# Reading a minibinder interface on PqqD

A tyrosine on a strand of Novosphingobium coenzyme PQQ synthesis protein D (PqqD) lies in the midst of the site our 94-residue minibinder covers.

Target sequence: MGKLVQRAWGMLGSAQENSTLLLNVQAGRYHELNEVASRIWELLAQPIDEDDIVATLEAEYDVPAADCRDQVIAFLRELRERGMLEVV

Starting binder: SAESDEERERRAAFRKENLEKKRKRIDELFDEFFEQRKAKLEKNGGPSGDIKRLKEAIEELKEAVIETLRRGDDGDPMFTTVDFRPFMRALLKL

Modelled complex:
């Protein structure tokens, strides 16, 4: 079973169909997530593993499988480095 | 075939509307941030003038974020970050 992750809470946020704006006051950062990143952020509202994120995106978007996984891994790494991701 | 004038105008209007909507979203986020911090200052009985300094600091942060987004490149990166820790000194004193 893969490691479950979820988004951290405590940030101010504005979510719309094609983007998410986040203000992380504690870290001193503002973030903007594009459409795909916003979808991943939405999936992270509940515990989920990397394989399920990739499978969901592959079902919803026309992207090459290898590119999809690499992008998810890179994005999750960025979230973790910024304290925006929790290991469950 | 070449993009028609009508199509170009439609895309320009859509882009302007989206920029205006994003501006409103950013305003709302920073207003919420200001109100949360203001409530903390009032609860703690902070020095006179701290609210004004808080507002000024938050407006400076917002202006930096908006300028960064206005200058944004043609790419569609998954994740854009504006680090405003350089502007946090005034906020950390509050």
């Amino acid at each position: 079973m893969g490691k479950l992750v979820q988004r951290a809470w405590g940030m101010l946020g504005s979510a719309q169909e094609n983007s998410t704006l986040l203000l992380n006051v504690q870290a001193g950062r503002y973030h903007e997530l594009n459409e795909v990143a916003s979808r991943i952020w939405e999936l992270l509202a509940q515990p989920i593993d990397e394989d399920d994120i990739v499978a969901t995106l592959e079902a919803e978007y026309d992207v090459p499988a290898a590119d999809c996984r690499d992008q998810v891994i890179a994005f999750l790494r960025e979230l973790r480095e910024r304290g925006m991701l929790e290991v469950v | 075939s070449a993009e028609s004038d009508e199509e170009r105008e439609r895309r320009a209007a859509f882009r302007k509307e989206n920029l205006e909507k994003k501006r409103k979203r950013i305003d709302e986020l920073f207003d919420e941030f200001f109100e949360q911090r203001k409530a903390k200052l009032e609860k703690n009985g902070g020095p006179s003038g701290d609210i004004k300094r808080l507002k000024e600091a938050i407006e400076e942060l917002k202006e930096a974020v908006i300028e960064t987004l206005r200058r944004g490149d043609d790419g569609d990166p998954m994740f854009t970050t504006v680090d405003f820790r350089p502007f946090m000194r005034a906020l950390l004193k509050l």

That tyrosine is target Y30. The binder's short strand pairs with the backbone there, its first helix lies across the neighboring strands, and its M78 and F79 reach toward the target's helices. Every structure and outcome here is a model's prediction, and none is a laboratory measurement.

Each design makes one substitution in the running best, initially the starting binder, and is compared with it. Only improvements are carried forward.

## 1. K22L

The predicted effect of K22L on binding is detrimental. Binder K22, in the first helix, forms a salt bridge with target E32. Leucine is uncharged and only grazes that glutamate, so the lost charge pairing is the likely cost.

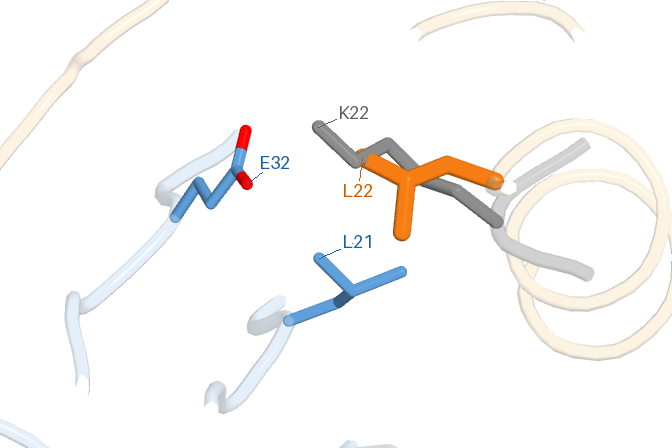
K22L beside target L21 and E32, with the old side chain gray, the new one orange and target residues blue. Only one of the repeated predictions is pictured each time, with dashes for its possible hydrogen bonds; the description keeps to bonds found in a majority of the models.

## 2. M88T

Variant M88T shows essentially no change in predicted affinity and is not kept. In the third helix, methionine rests against target G28, whereas threonine meets target V25, as binder F84 now does too. One small contact seems to substitute for another.

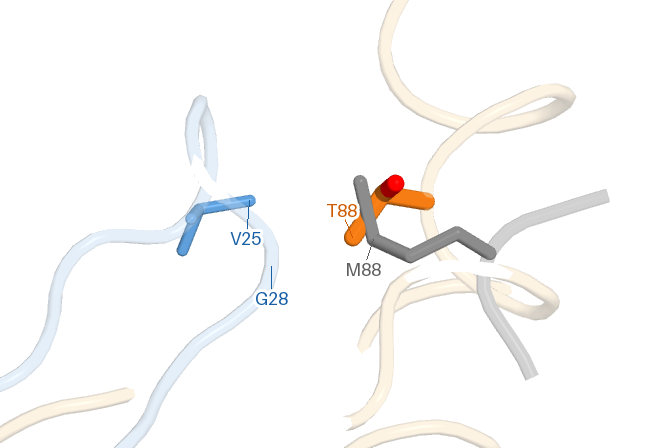
M88T with target V25 and G28.

## 3. R25T

As I read the prediction, R25T is a loss for binding. From the first helix, binder R25 hydrogen-bonds to the side chains and backbones of target S14 and S19, and lies against target S14, Q16 and L21. Threonine hydrogen-bonds to Q16 instead, apparently a poor exchange for the serine network.

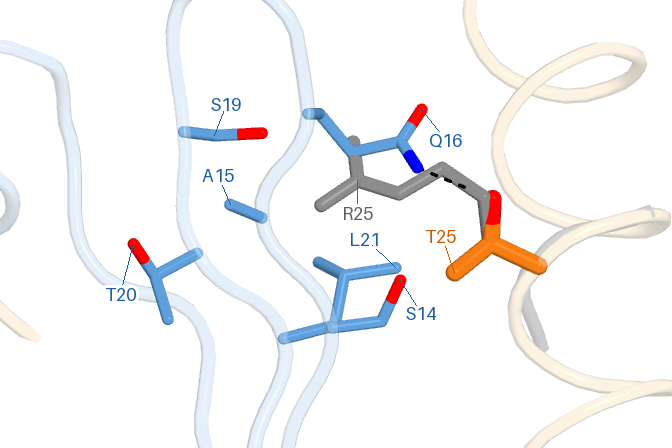
R25T with target S14, Q16, S19 and L21.

## 4. F79T

For F79T, the computed effect on binding is unfavorable. On the binder's strand, F79 fills a pocket lined by target H31, L33, F75, E78, L79, R82 and M84. Threonine reaches only L33 and F75, probably leaving much of this largely nonpolar space empty. Binder M78 also loses its packing against target N34 and Q71.

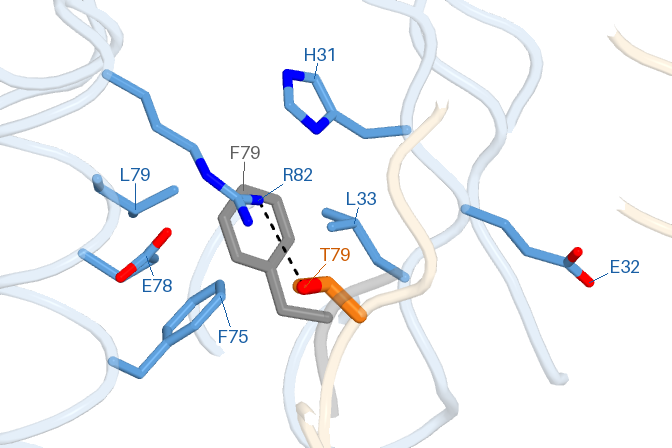
F79T with target H31, L33, F75, E78, L79 and R82.

## 5. L29M

The modelled effect of L29M on binding is detrimental. Binder L29, in the first helix, sits on target L12, G13, S14 and L21. Methionine gives up L12 and extends to target L22 and L23, while binder R25 loses hydrogen bonds to the S14 side chain and S19 backbone. The longer residue may disturb its neighbor.

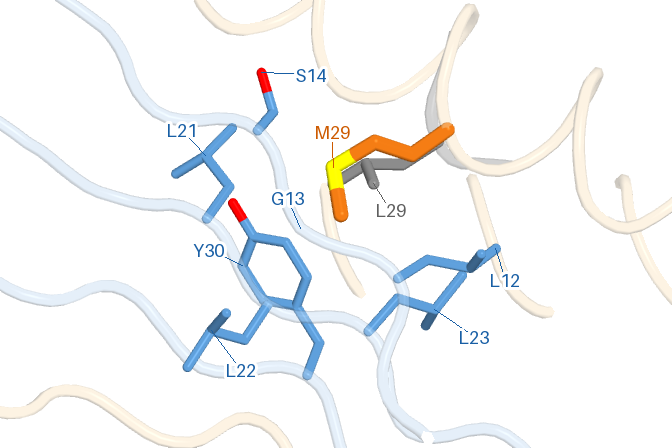
L29M with target L12, G13, S14, L21, L22 and L23.

## 6. R25Q

Variant R25Q loses predicted affinity. Glutamine preserves arginine's packing and its hydrogen bonds to target S14, but not those to S19. Farther away, the hydrogen bond from binder T81 to target R82 disappears. Holding just one of the serines appears insufficient.

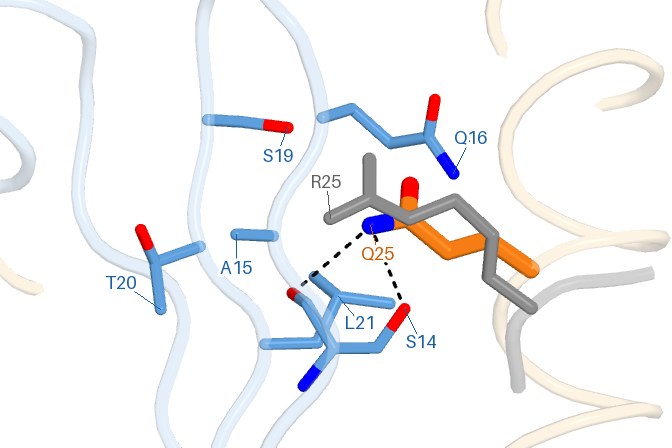
R25Q with target S14, Q16, S19 and L21.

## 7. F33K

I read F33K as a predicted loss for binding. Binder F33, in the first helix, covers target L23 and V25. Lysine touches both and adds target L12, but it brings a charge to a greasy patch that plausibly prefers a ring. Binder R25 also loses its hydrogen bond to the target S14 side chain.

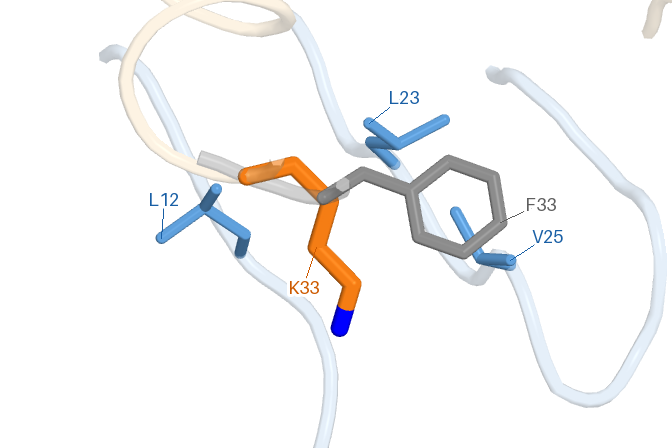
F33K with target L12, L23 and V25.

## 8. R25Y

For R25Y, the predicted effect on binding is unfavorable. Tyrosine leans on target Q16 alone and makes none of arginine's hydrogen bonds. A rigid ring presumably cannot position its hydroxyl as the flexible arginine positions its guanidinium group.

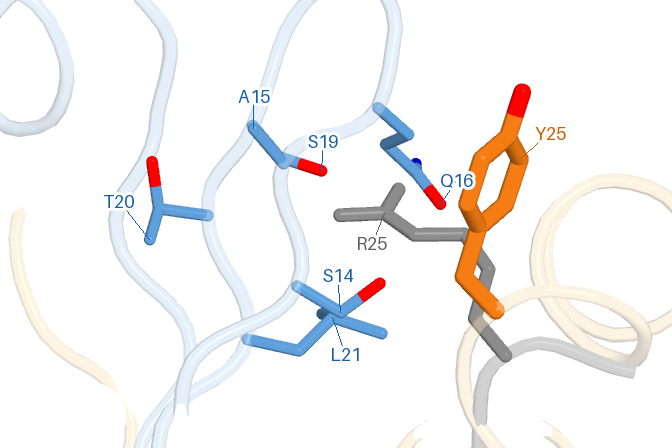
R25Y with target S14, Q16, S19 and L21.

## 9. R25L

The computed effect of R25L on binding is detrimental. Leucine retains the packing against target Q16 and L21, but its side chain cannot hydrogen-bond to the serines. The link from binder T81 to target R82 also goes. Nonpolar contact does not seem to replace the polar network.

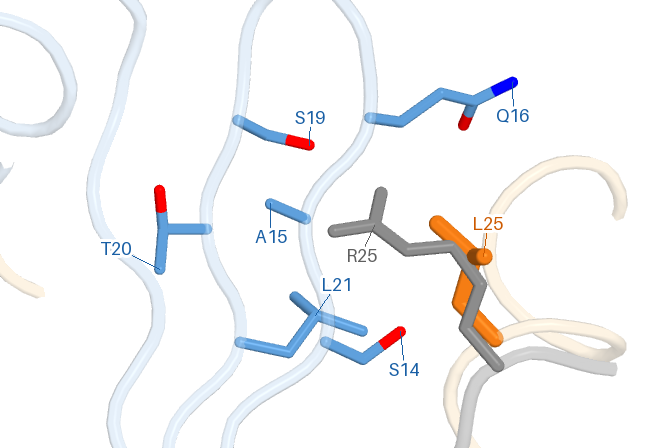
R25L with target S14, Q16, S19 and L21.

## 10. R25S

Variant R25S shows a drop in modelled affinity. Serine hydrogen-bonds to target Q16 but loses all of arginine's packing and its bonds to target S14 and S19. As with threonine, a polar side chain this short probably lacks the reach.

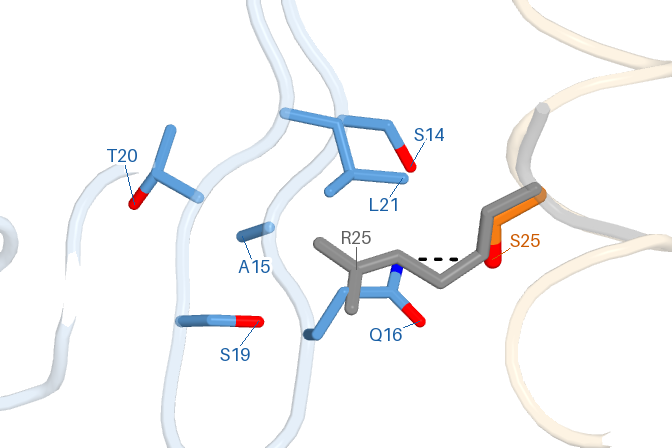
R25S with target S14, Q16, S19 and L21.

## 11. V65A

To my eye, V65A is a large predicted loss for binding. Binder V65, in the second helix, touches target Y30, and so does alanine, so the contacts alone do not explain the size of the drop. Removing valine's methyl groups may loosen the fit around the tyrosine or weaken the binder's own core.

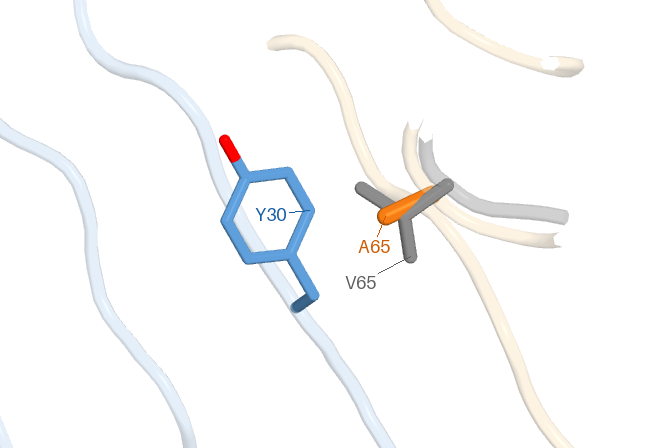
V65A with target Y30.

## 12. V82E

For V82E, the predicted effect on binding is strongly unfavorable. On the binder's strand, V82 pairs its backbone with target Y30 and also packs against it. With glutamate, the model cannot place the binder reliably, so there are no new contacts to interpret. A charge plausibly suits this nonpolar spot badly.

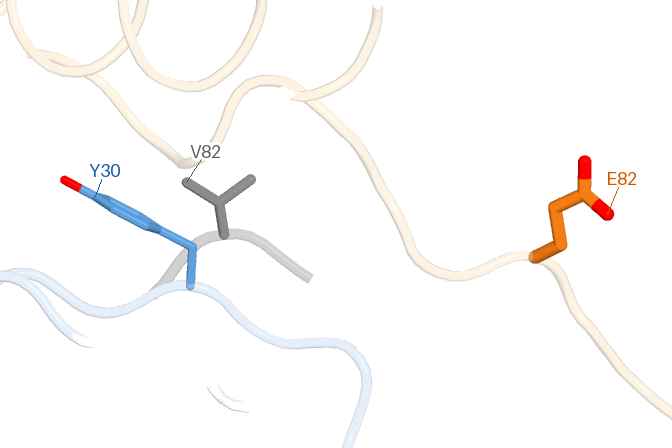
V82E beside target Y30, with the variant laid onto the earlier design's pose.

## 13. R25M

The modelled effect of R25M on binding is detrimental. Methionine lies along target S14, A15, Q16 and L21, covering arginine's ground without its hydrogen bonds. This suggests that length alone is not enough, and that the position also needs donors at the tip.

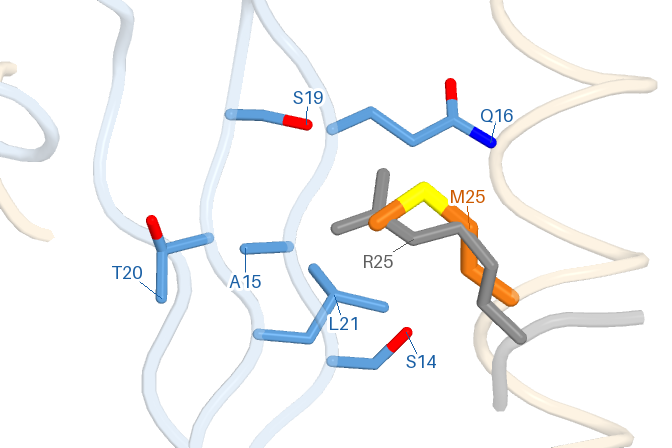
R25M with target S14, A15, Q16, S19 and L21.

## 14. L29W

Variant L29W shows a large loss in predicted affinity. Tryptophan keeps leucine's partners and adds target L22 and L23, yet binder R25 loses its hydrogen bonds to target S19 and the S14 backbone. As with methionine, a bigger residue seems to gain surface at the arginine's expense.

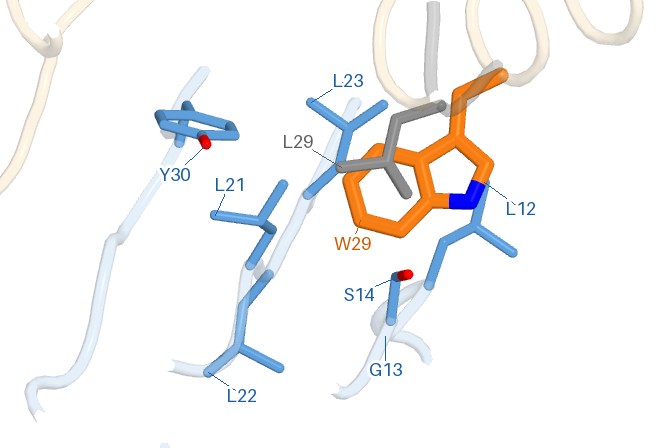
L29W with target L12, G13, S14, L21, L22 and L23.

## 15. V82G

In my reading, V82G is a major predicted loss for binding. Glycine keeps the backbone hydrogen bond to target Y30 but loses valine's packing, and a new contact from binder T68 to Y30 does not compensate. Alongside V82E, this suggests a need for a nonpolar, strand-favoring side chain.

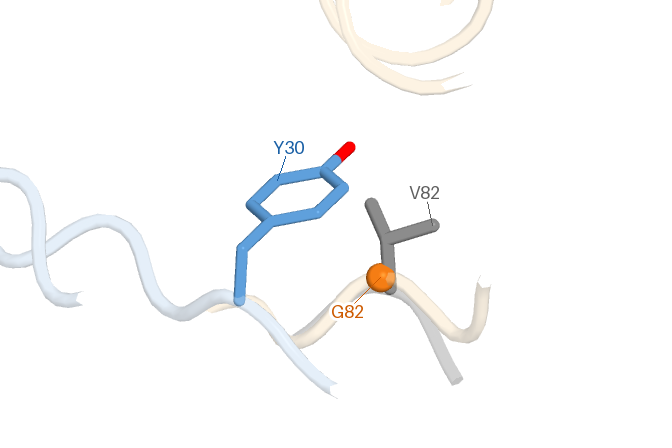
V82G with target Y30.

## 16. D76H

For D76H, the computed effect on binding is unfavorable. Binder D76, in the loop before the strand, touches target N34 and makes a backbone hydrogen bond to it. Histidine has no persistent target contact. Because the lost bond uses the binder's backbone, aspartate may act by shaping the loop.

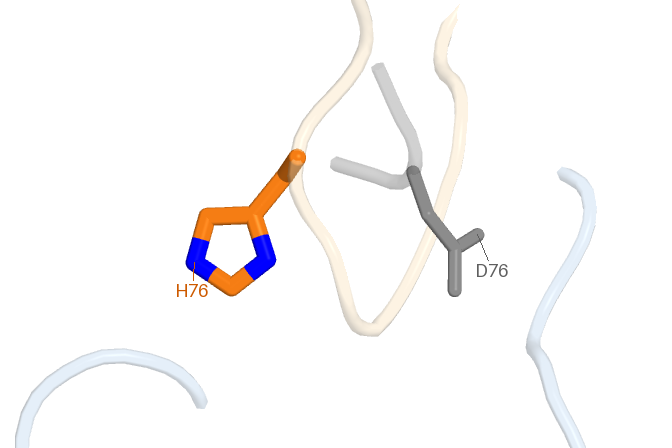
D76H, with the old binder laid onto the new pose and no target residue close enough to draw.

## 17. N18R

The predicted effect of N18R on binding is favorable, and this design becomes the running best. Neither asparagine nor arginine at this first-helix position makes lasting contact with the target, so contacts do not explain the gain. Arginine's greater helix propensity or a longer-range electrostatic effect might contribute.

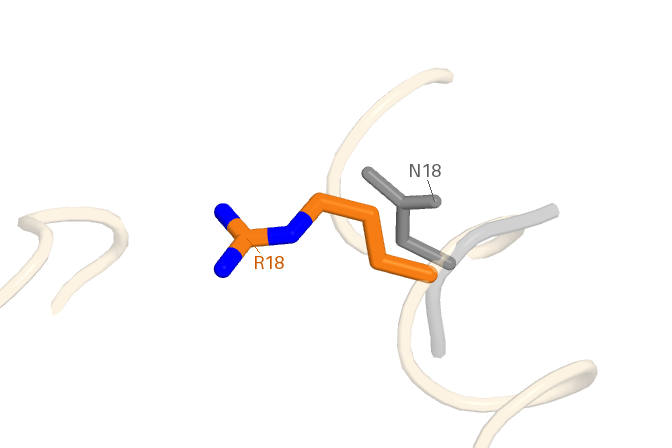
N18R, with the old binder laid onto the new pose and no target residue close enough to draw.

## 18. F33Y

Variant F33Y, made on the N18R background, gains predicted affinity and becomes the running best. Tyrosine stays on target V25 but lets go of L23, while binder F84 and M88 both gain contact with V25. Unlike lysine, it preserves the aromatic ring, and it may help the binder settle around that valine. Its hydroxyl shows no hydrogen bond to the target.

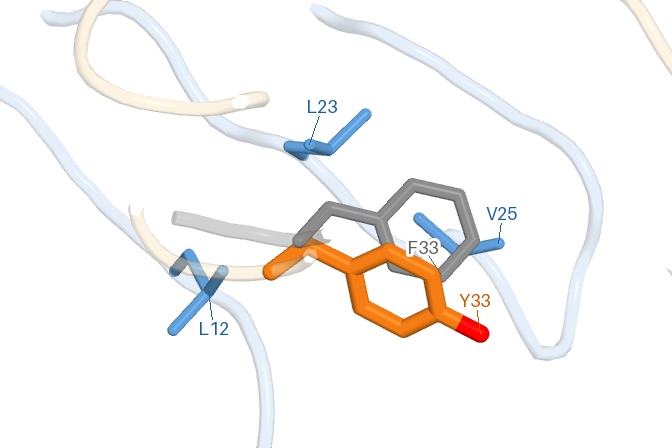
F33Y with target L12, L23 and V25.

## What PqqD asks of a binder

The best design overall carries N18R and F33Y. Its interface is modelled with confidence, and its predicted binding is far better than that of the starting binder.

Final binder: SAESDEERERRAAFRKERLEKKRKRIDELFDEYFEQRKAKLEKNGGPSGDIKRLKEAIEELKEAVIETLRRGDDGDPMFTTVDFRPFMRALLKL

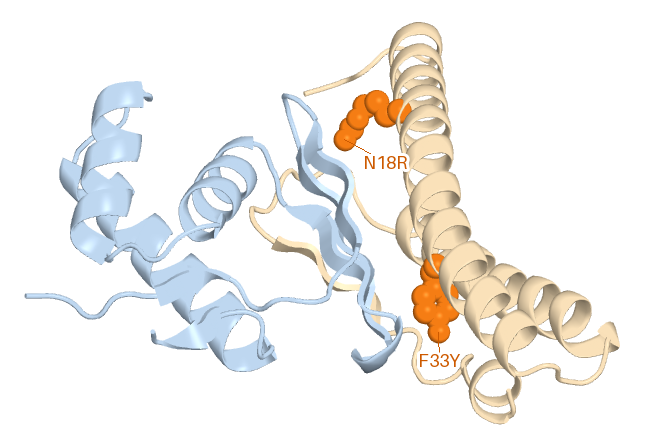
The final complex, with the target pale blue, the binder pale orange and the side chains changed from the start as orange spheres.

The predictions favor a binder strand that pairs with the target's backbone and carries well-fitting nonpolar side chains. Binder F79 fills the pocket by target L33 and F75, while binder V82 and V65 sit against target Y30. Shrinking any of these is disfavored, especially the valines, as is glutamate at 82. Binder D76 is worth keeping for the loop's hold on target N34.

Along the binder's first helix, the predictions favor K22 opposite target E32, and R25 spanning target S14 and S19, where every replacement tested falls short. Position 29 prefers leucine to larger residues. Position 33 prefers an aromatic ring, with tyrosine best, and arginine is favored at 18 without direct contact. Position 88 accepts either methionine or threonine. Above all, avoid trading the arginine's hydrogen bonds, or the snug fit around target Y30, for extra contacts elsewhere.